# Changing a minibinder against protein-disulfide isomerase

Our target was protein-disulfide isomerase from the Telluria group.

Target sequence: MMAHPLQRWLGAVLLVLACLGAARAEQPSNLRGDPDAPVTILVFSAFACPYCAETRNTLEQVLAAYPGKVNLLFKHYPLGADSAAWLPHEAAAAAGEQGKFWEMHDALFGRQGQLGERGQIDSLARELGLDAARFDAALASRAGTARIRGDVAEANALKVQATPTFYIGGYKFEGAQSVSVLKTVIDHLLVPGPASRAQSLQDKLRDTQQRLTPAIERMQQARQH

Starting binder sequence: MEVSSEQFQAVLLRISILVKKYPRLKKKSPESASKVDYYQDKIEEVLDEIPEDEKAAKKMFKKLKKYASKLGKIYKEAAQ

Folding the sequences together gives this model.
Amino acid sequence: MMAHPLQRWLGAVLLVLACLGAARAEQPSNLRGDPDAPVTILVFSAFACPYCAETRNTLEQVLAAYPGKVNLLFKHYPLGADSAAWLPHEAAAAAGEQGKFWEMHDALFGRQGQLGERGQIDSLARELGLDAARFDAALASRAGTARIRGDVAEANALKVQATPTFYIGGYKFEGAQSVSVLKTVIDHLLVPGPASRAQSLQDKLRDTQQRLTPAIERMQQARQH
Amino acid sequence: MEVSSEQFQAVLLRISILVKKYPRLKKKSPESASKVDYYQDKIEEVLDEIPEDEKAAKKMFKKLKKYASKLGKIYKEAAQ
Repeated sequence: MMAHPLQRWLGAVLLVLACLGAARAEQPSNLRGDPDAPVTILVFSAFACPYCAETRNTLEQVLAAYPGKVNLLFKHYPLGADSAAWLPHEAAAAAGEQGKFWEMHDALFGRQGQLGERGQIDSLARELGLDAARFDAALASRAGTARIRGDVAEANALKVQATPTFYIGGYKFEGAQSVSVLKTVIDHLLVPGPASRAQSLQDKLRDTQQRLTPAIERMQQARQH
Repeated sequence: MEVSSEQFQAVLLRISILVKKYPRLKKKSPESASKVDYYQDKIEEVLDEIPEDEKAAKKMFKKLKKYASKLGKIYKEAAQ
């Protein structure tokens, strides 16, 4: 039985309205920590990357050191198209649809040598108490793919070339970072008053304008001779 | 075409105005703020060096004008 195009639109409208009612209450599944924290660590990460597994431990220590001050936003950056590289990212996204993104994230890093096999992914889903039918359907429909590809496109636009790569207050850090380095950056960003990213860029814009004006005028003078 | 110091001042001022709106944007739309972060990073890279000749100055001005336009679009879309 083929639905009339108008009836399909009505069905889509009702589905959207129901989702709007639910969506207002939910936090991003890929955000860990207090959503109102003044400092967000954005990390482009891959479940198959050993330095990313090391970074998870570093980030746990950092989050614990700054309760209510720092949160973490995960961005997918699988290191290839093969199953070992890609499937864990789909699994984390599928778990995120059931409110268990970070539980799956942590579990995937705990089994880093076993990530290419669907059976290992299914075992993790069962251990986390996920609804198996919903999880299987999400993987079969590739429901996470749009988010993963969107994150990869963002990473490419930002010229991310390795994992992990961090953005903290607009500062970019390539590769695994020590707790000490991250704390130094976070402490800088938490200084009260005009120490915000916006203020820092304002200062740089002002400094550059002051330096540019005489440089441009010298070029103009040199042309006249 | 030559690029004057006044043209640089105008584009830097436009960027400055947009950057001041960042805290309000981040509260309203974290996704839009992530896009702004990207272009703010690109602007910072451009600001790292003072051009040594007119060719480099033209290239710098074109980049700043492009990034200011991209920022303006993001803020406009996030507002309405």

All the structures and effects on binding described here were computed, and none was measured in a laboratory.

## The binder's helices and connecting loop

We began with E45L+I50L, in the binder's second helix and the loop after it. The starting design had no reliable placement on the target, so its residues had no contacts we could trust. Predicted binding was essentially unchanged, and the placement stayed uncertain.

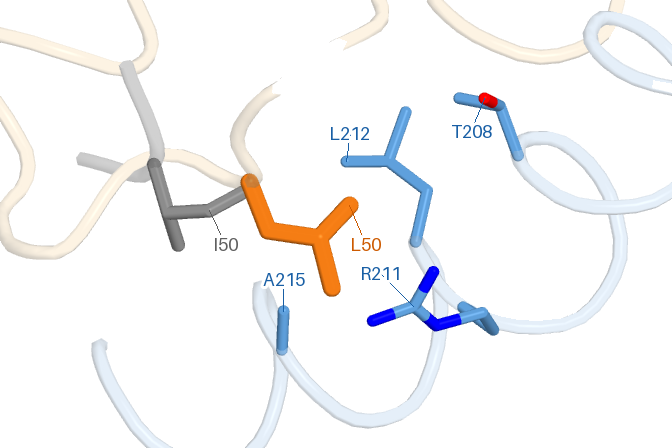
I50L is shown with target T208, R211 and L212, with the old side chain gray, the new one orange and target residues blue. Only one of the repeated predictions is pictured each time, with dashes for its possible hydrogen bonds; only those that persist from model to model count as bonds in the text.

Next came S5A+E44G, trimming side chains in the first and second helices. This pair was predicted to be neutral, again without a dependable pose.

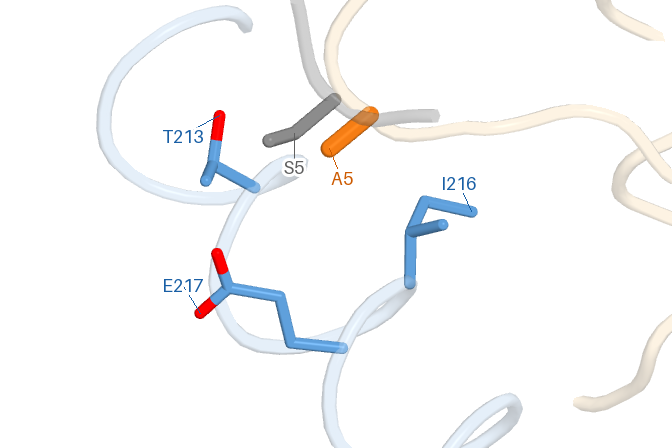
S5A is shown with target T213, I216 and E217.

E44D+I50M shortened the second-helix acid and gave the loop a flexible methionine. Computed binding held about level, with the interface still undefined.

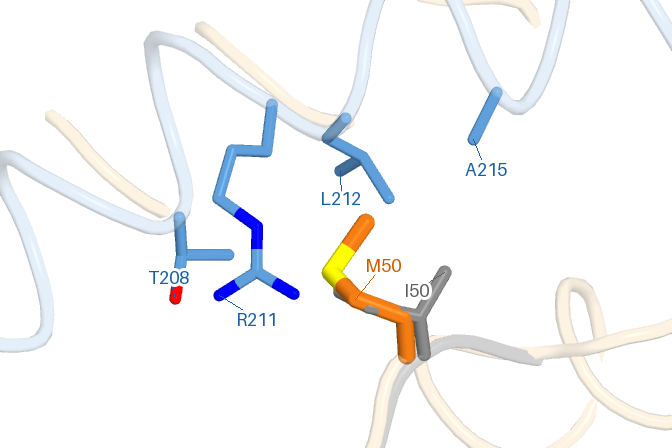
I50M appears with target T208, R211 and L212, the old binder overlaid on the new pose.

D48S+E54D removed a charge from the second helix and shortened an acid in the third. The candidate ranked about the same and did not dock convincingly.

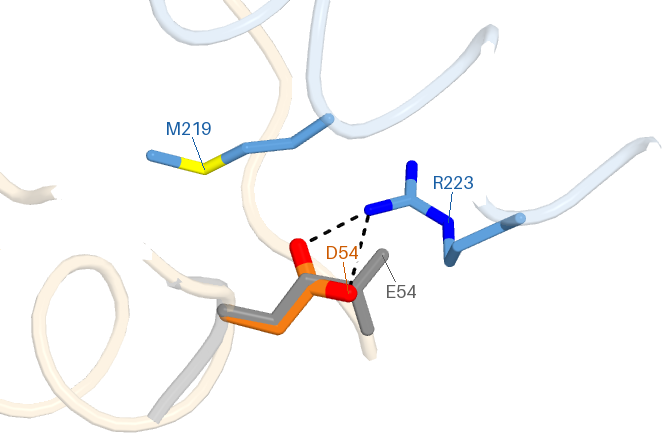
E54D appears with target M219 and R223, the old binder overlaid on the new pose.

S16M+E44S made the first helix more hydrophobic and the second less acidic. Predicted affinity hardly moved, and no clear pose emerged.

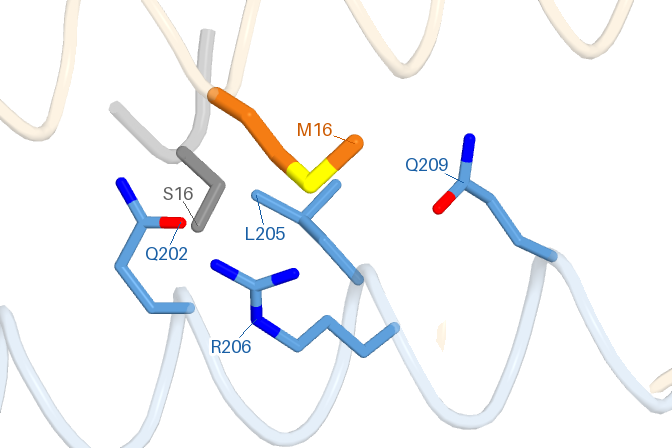
S16M is shown with target Q202, L205, R206 and Q209.

S16E+I50K put charges into the first helix and the loop. Computed binding went down, with no trustworthy contacts to explain why. The starting sequence remained the working design.

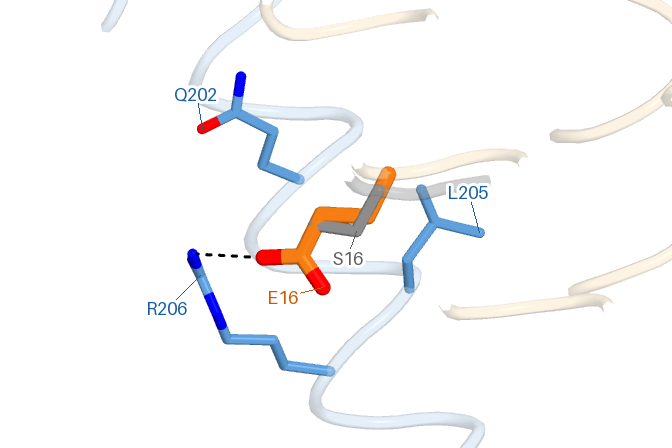
S16E is shown with target Q202, L205 and R206.

## Along the binder's second helix

S34E+D41I added an acid early in the second helix and, two turns later, replaced another with a branched hydrophobic residue. Neither old residue had an assignable partner. Predicted binding was improved, and this became the working design.

Now we had an interface to look at. Binder E34 rested against target L42 and I168 and hydrogen-bonded to the backbone of G169 and G170, while binder I41 lay against target G170 and Y171. Isoleucine plausibly suited that aromatic surface better than aspartate, which is costly to strip of water, but either change could have contributed.

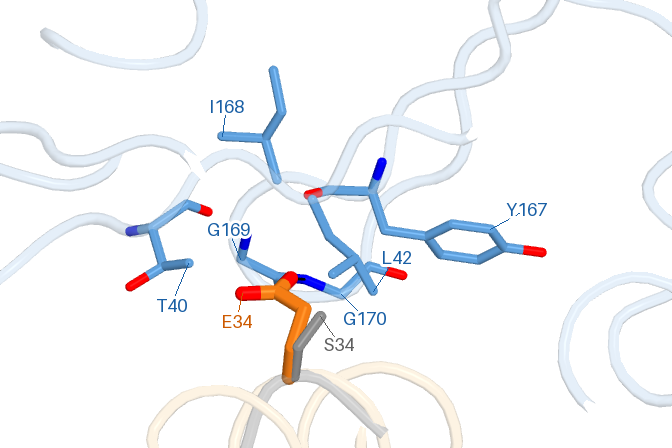
S34E appears with target L42, I168, G169 and G170, the old binder overlaid on the new pose.

Further along the helix came E44H+D48E. Binder E44 had only grazed target L201 and K204, while binder D48 had formed a salt bridge with that lysine. Predicted affinity increased greatly, and both changes were carried forward.

Binder H44 nestled against target T184 and L201, and binder E48 hydrogen-bonded to the same threonine. The histidine ring may have filled space between two target segments, while the longer acid may have supplied reach. Elsewhere, the binder's first helix gained contacts with target P194, T213 and I216, and binder E31 left both a salt bridge with target K75 and a like-charge encounter with target E154. So the gain may also have reflected a wider repositioning.

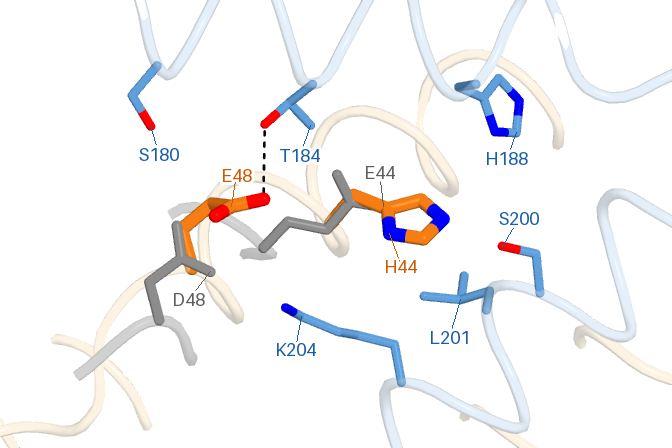
E44H+D48E is shown with target T184, H188, L201 and K204.

H44Q+I50L replaced that histidine, along with the loop isoleucine that had touched target R211 and L212. The candidate ranked far lower and was set aside. Binder L50 kept both loop partners, but binder Q44 retained only target L201, and binder P23 lost target P194 and A195. Losing the ring's contact with target T184 was a plausible cause, though the loop change could not be excluded.

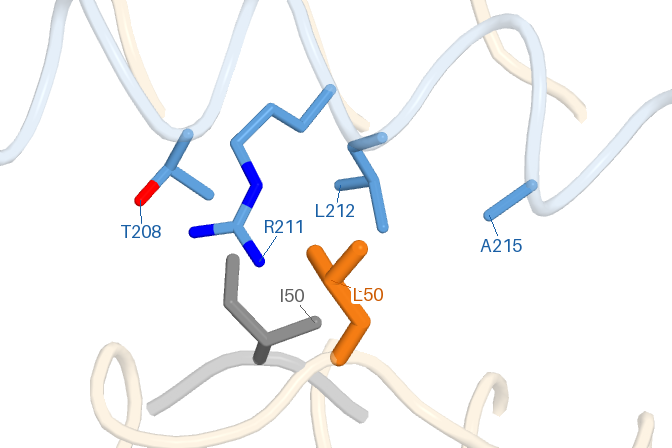
I50L is shown with target T208, R211, L212 and A215.

## The binder's first helix and position 48

In P23Y+E48D, the binder's old proline had sat against target P194, A195 and A198, and its glutamate had hydrogen-bonded to target T184. Predicted binding was sharply reduced, so the working design stood. The candidate could no longer be placed reliably. Tyrosine may have been too bulky for that close approach, or the shorter acid may have been responsible.

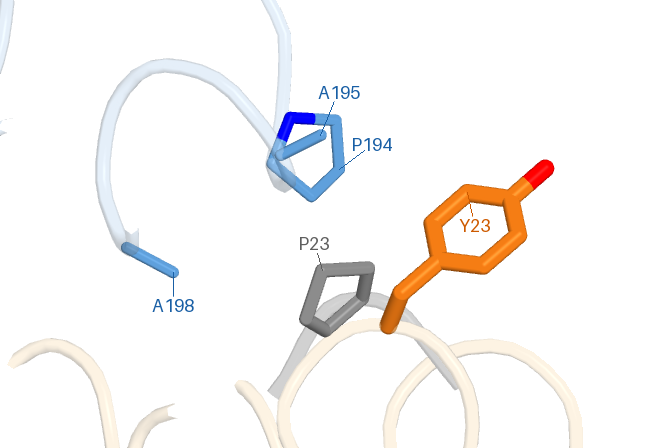
P23Y is shown with target P194, A195 and A198.

S5A+E48D shortened the same acid and removed the hydroxyl from a serine lying against target T213 and I216. Computed binding went down steeply, and neither change was kept. Yet binder A5 held both partners, and binder D48 hydrogen-bonded to target T184 while adding a salt bridge to K204. These contacts did not explain the loss. Sharing E48D with the previous candidate cast suspicion on aspartate, without isolating it.

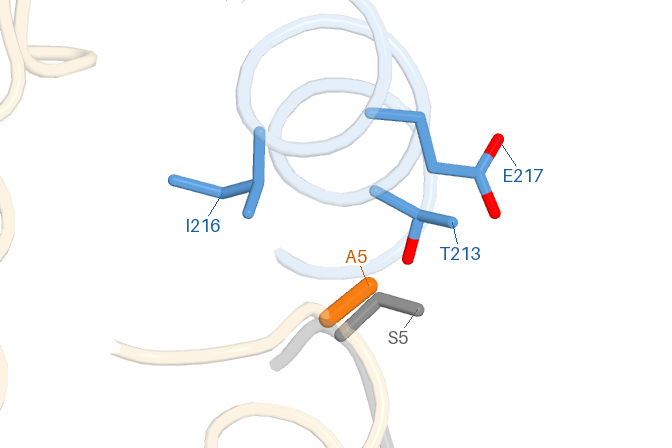
S5A is shown with target T213, I216 and E217.

## The target's helices around T184 and L212

E45L+M60F changed the second and third helices. Binder E45 had only skimmed target F173, V181, T184 and V185, and binder M60 had touched target L212. The pair was predicted to be beneficial and entered the working design.

Binder L45 settled onto target V181 and T184, while binder F60 reached both target T208 and L212. Leucine probably matched its largely nonpolar surroundings better than glutamate, and phenylalanine offered a broader surface, though their contributions could not be separated. Binder H44 also gained target H188. Remember that E45L had appeared in our first candidate without benefit, so any value it had probably depended on the rest of the interface.

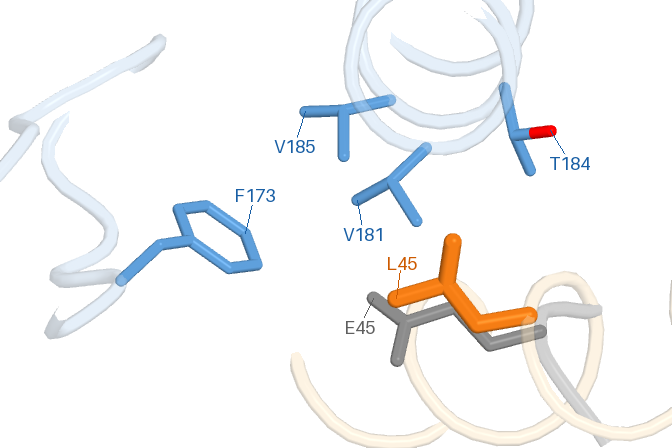
E45L is shown with target F173, V181, T184 and V185.

## Around the target's Y171 and H188

D37L+Q40F made two second-helix positions hydrophobic. Binder D37 had hydrogen-bonded to target Y171 and H188 and formed a salt bridge with R197, while binder Q40 had leaned on target H188 and L201. Predicted affinity decreased greatly, and the pair was dropped. Both new residues touched the same neighbours, but leucine could make neither the hydrogen bonds nor the salt bridge, which likely mattered more than added hydrophobic surface.

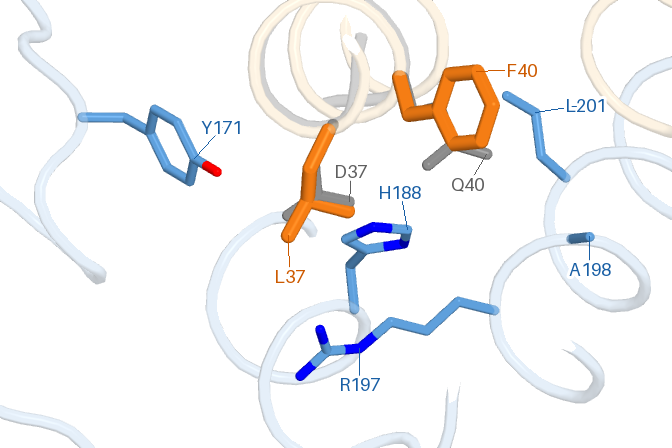
D37L+Q40F is shown with target Y171, H188, R197 and L201.

F8A+I41F removed a ring from the first helix and added one to the second. Binder F8 had contacted target L212 and I216, and binder I41 had fitted against target Y171, F173 and H188. This was predicted to be strongly deleterious and was not retained. Binder A8 no longer reached target I216, and binder F41 traded target F173 for V185. One side chain may have been too small, the other too large, or both.

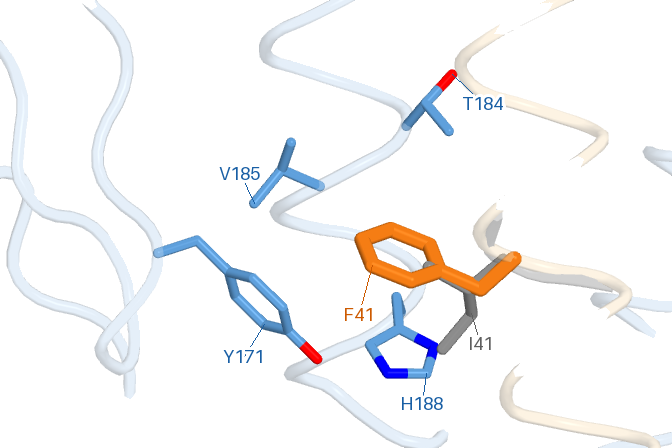
I41F appears with target Y171, T184, V185 and H188, the old binder overlaid on the new pose.

D37G+E48P replaced the aspartate bonded to target Y171, H188 and R197, plus a glutamate that by now touched target T184 and formed a salt bridge with K204. It ranked lower than the working design. Binder G37 merely brushed target Y171 and H188, and binder P48 touched target K204 without pairing charges. Lost polar bonds were a likely reason, and both new residues also tend to destabilize helices.

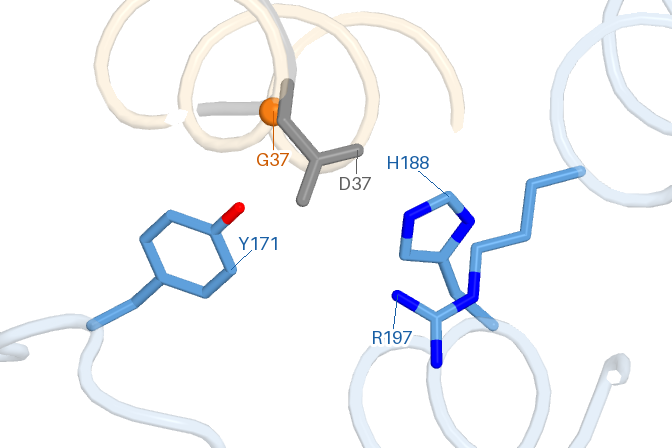
D37G is shown with target Y171, H188 and R197.

## The whole interface

The best design carried S34E+D41I+E44H+E45L+D48E+M60F. It ranked far higher than the start and had a confidently predicted interface.

Final sequence: MEVSSEQFQAVLLRISILVKKYPRLKKKSPESAEKVDYYQIKIHLVLEEIPEDEKAAKKFFKKLKKYASKLGKIYKEAAQ

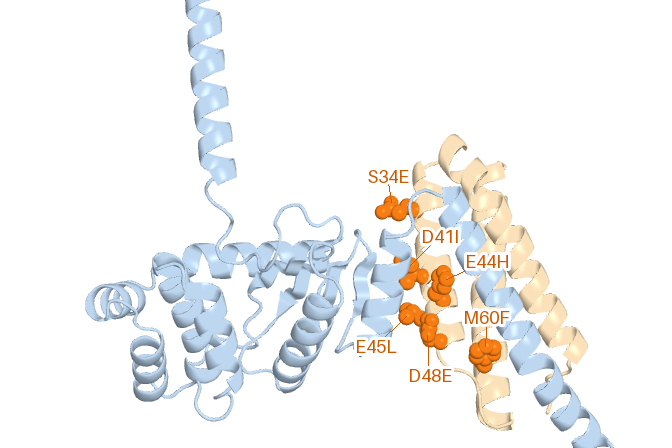
The final complex shows the target in pale blue, the binder in pale orange and the changed side chains as orange spheres.

So what did this target want? The predictions favored mixed chemistry along the binder's second helix: aspartate at 37 for target Y171, H188 and R197, aliphatic residues at 41 and 45 for the target patch spanning Y171, F173 and V181, histidine at 44 against target H188 and L201, and glutamate at 48 for target T184 and K204. Around these, they favored aromatic binder residues at 8 and 60 against target L212, and a compact proline at binder position 23. Binder E34 ended with no evident contact.

The predictions disfavored candidates that removed the acid at binder position 37, shortened it at 48, replaced the ring at 44, shrank 8, enlarged 23 or 41, or put glycine and proline into the docked second helix. Because the changes came in pairs, each single-position preference remained an inference.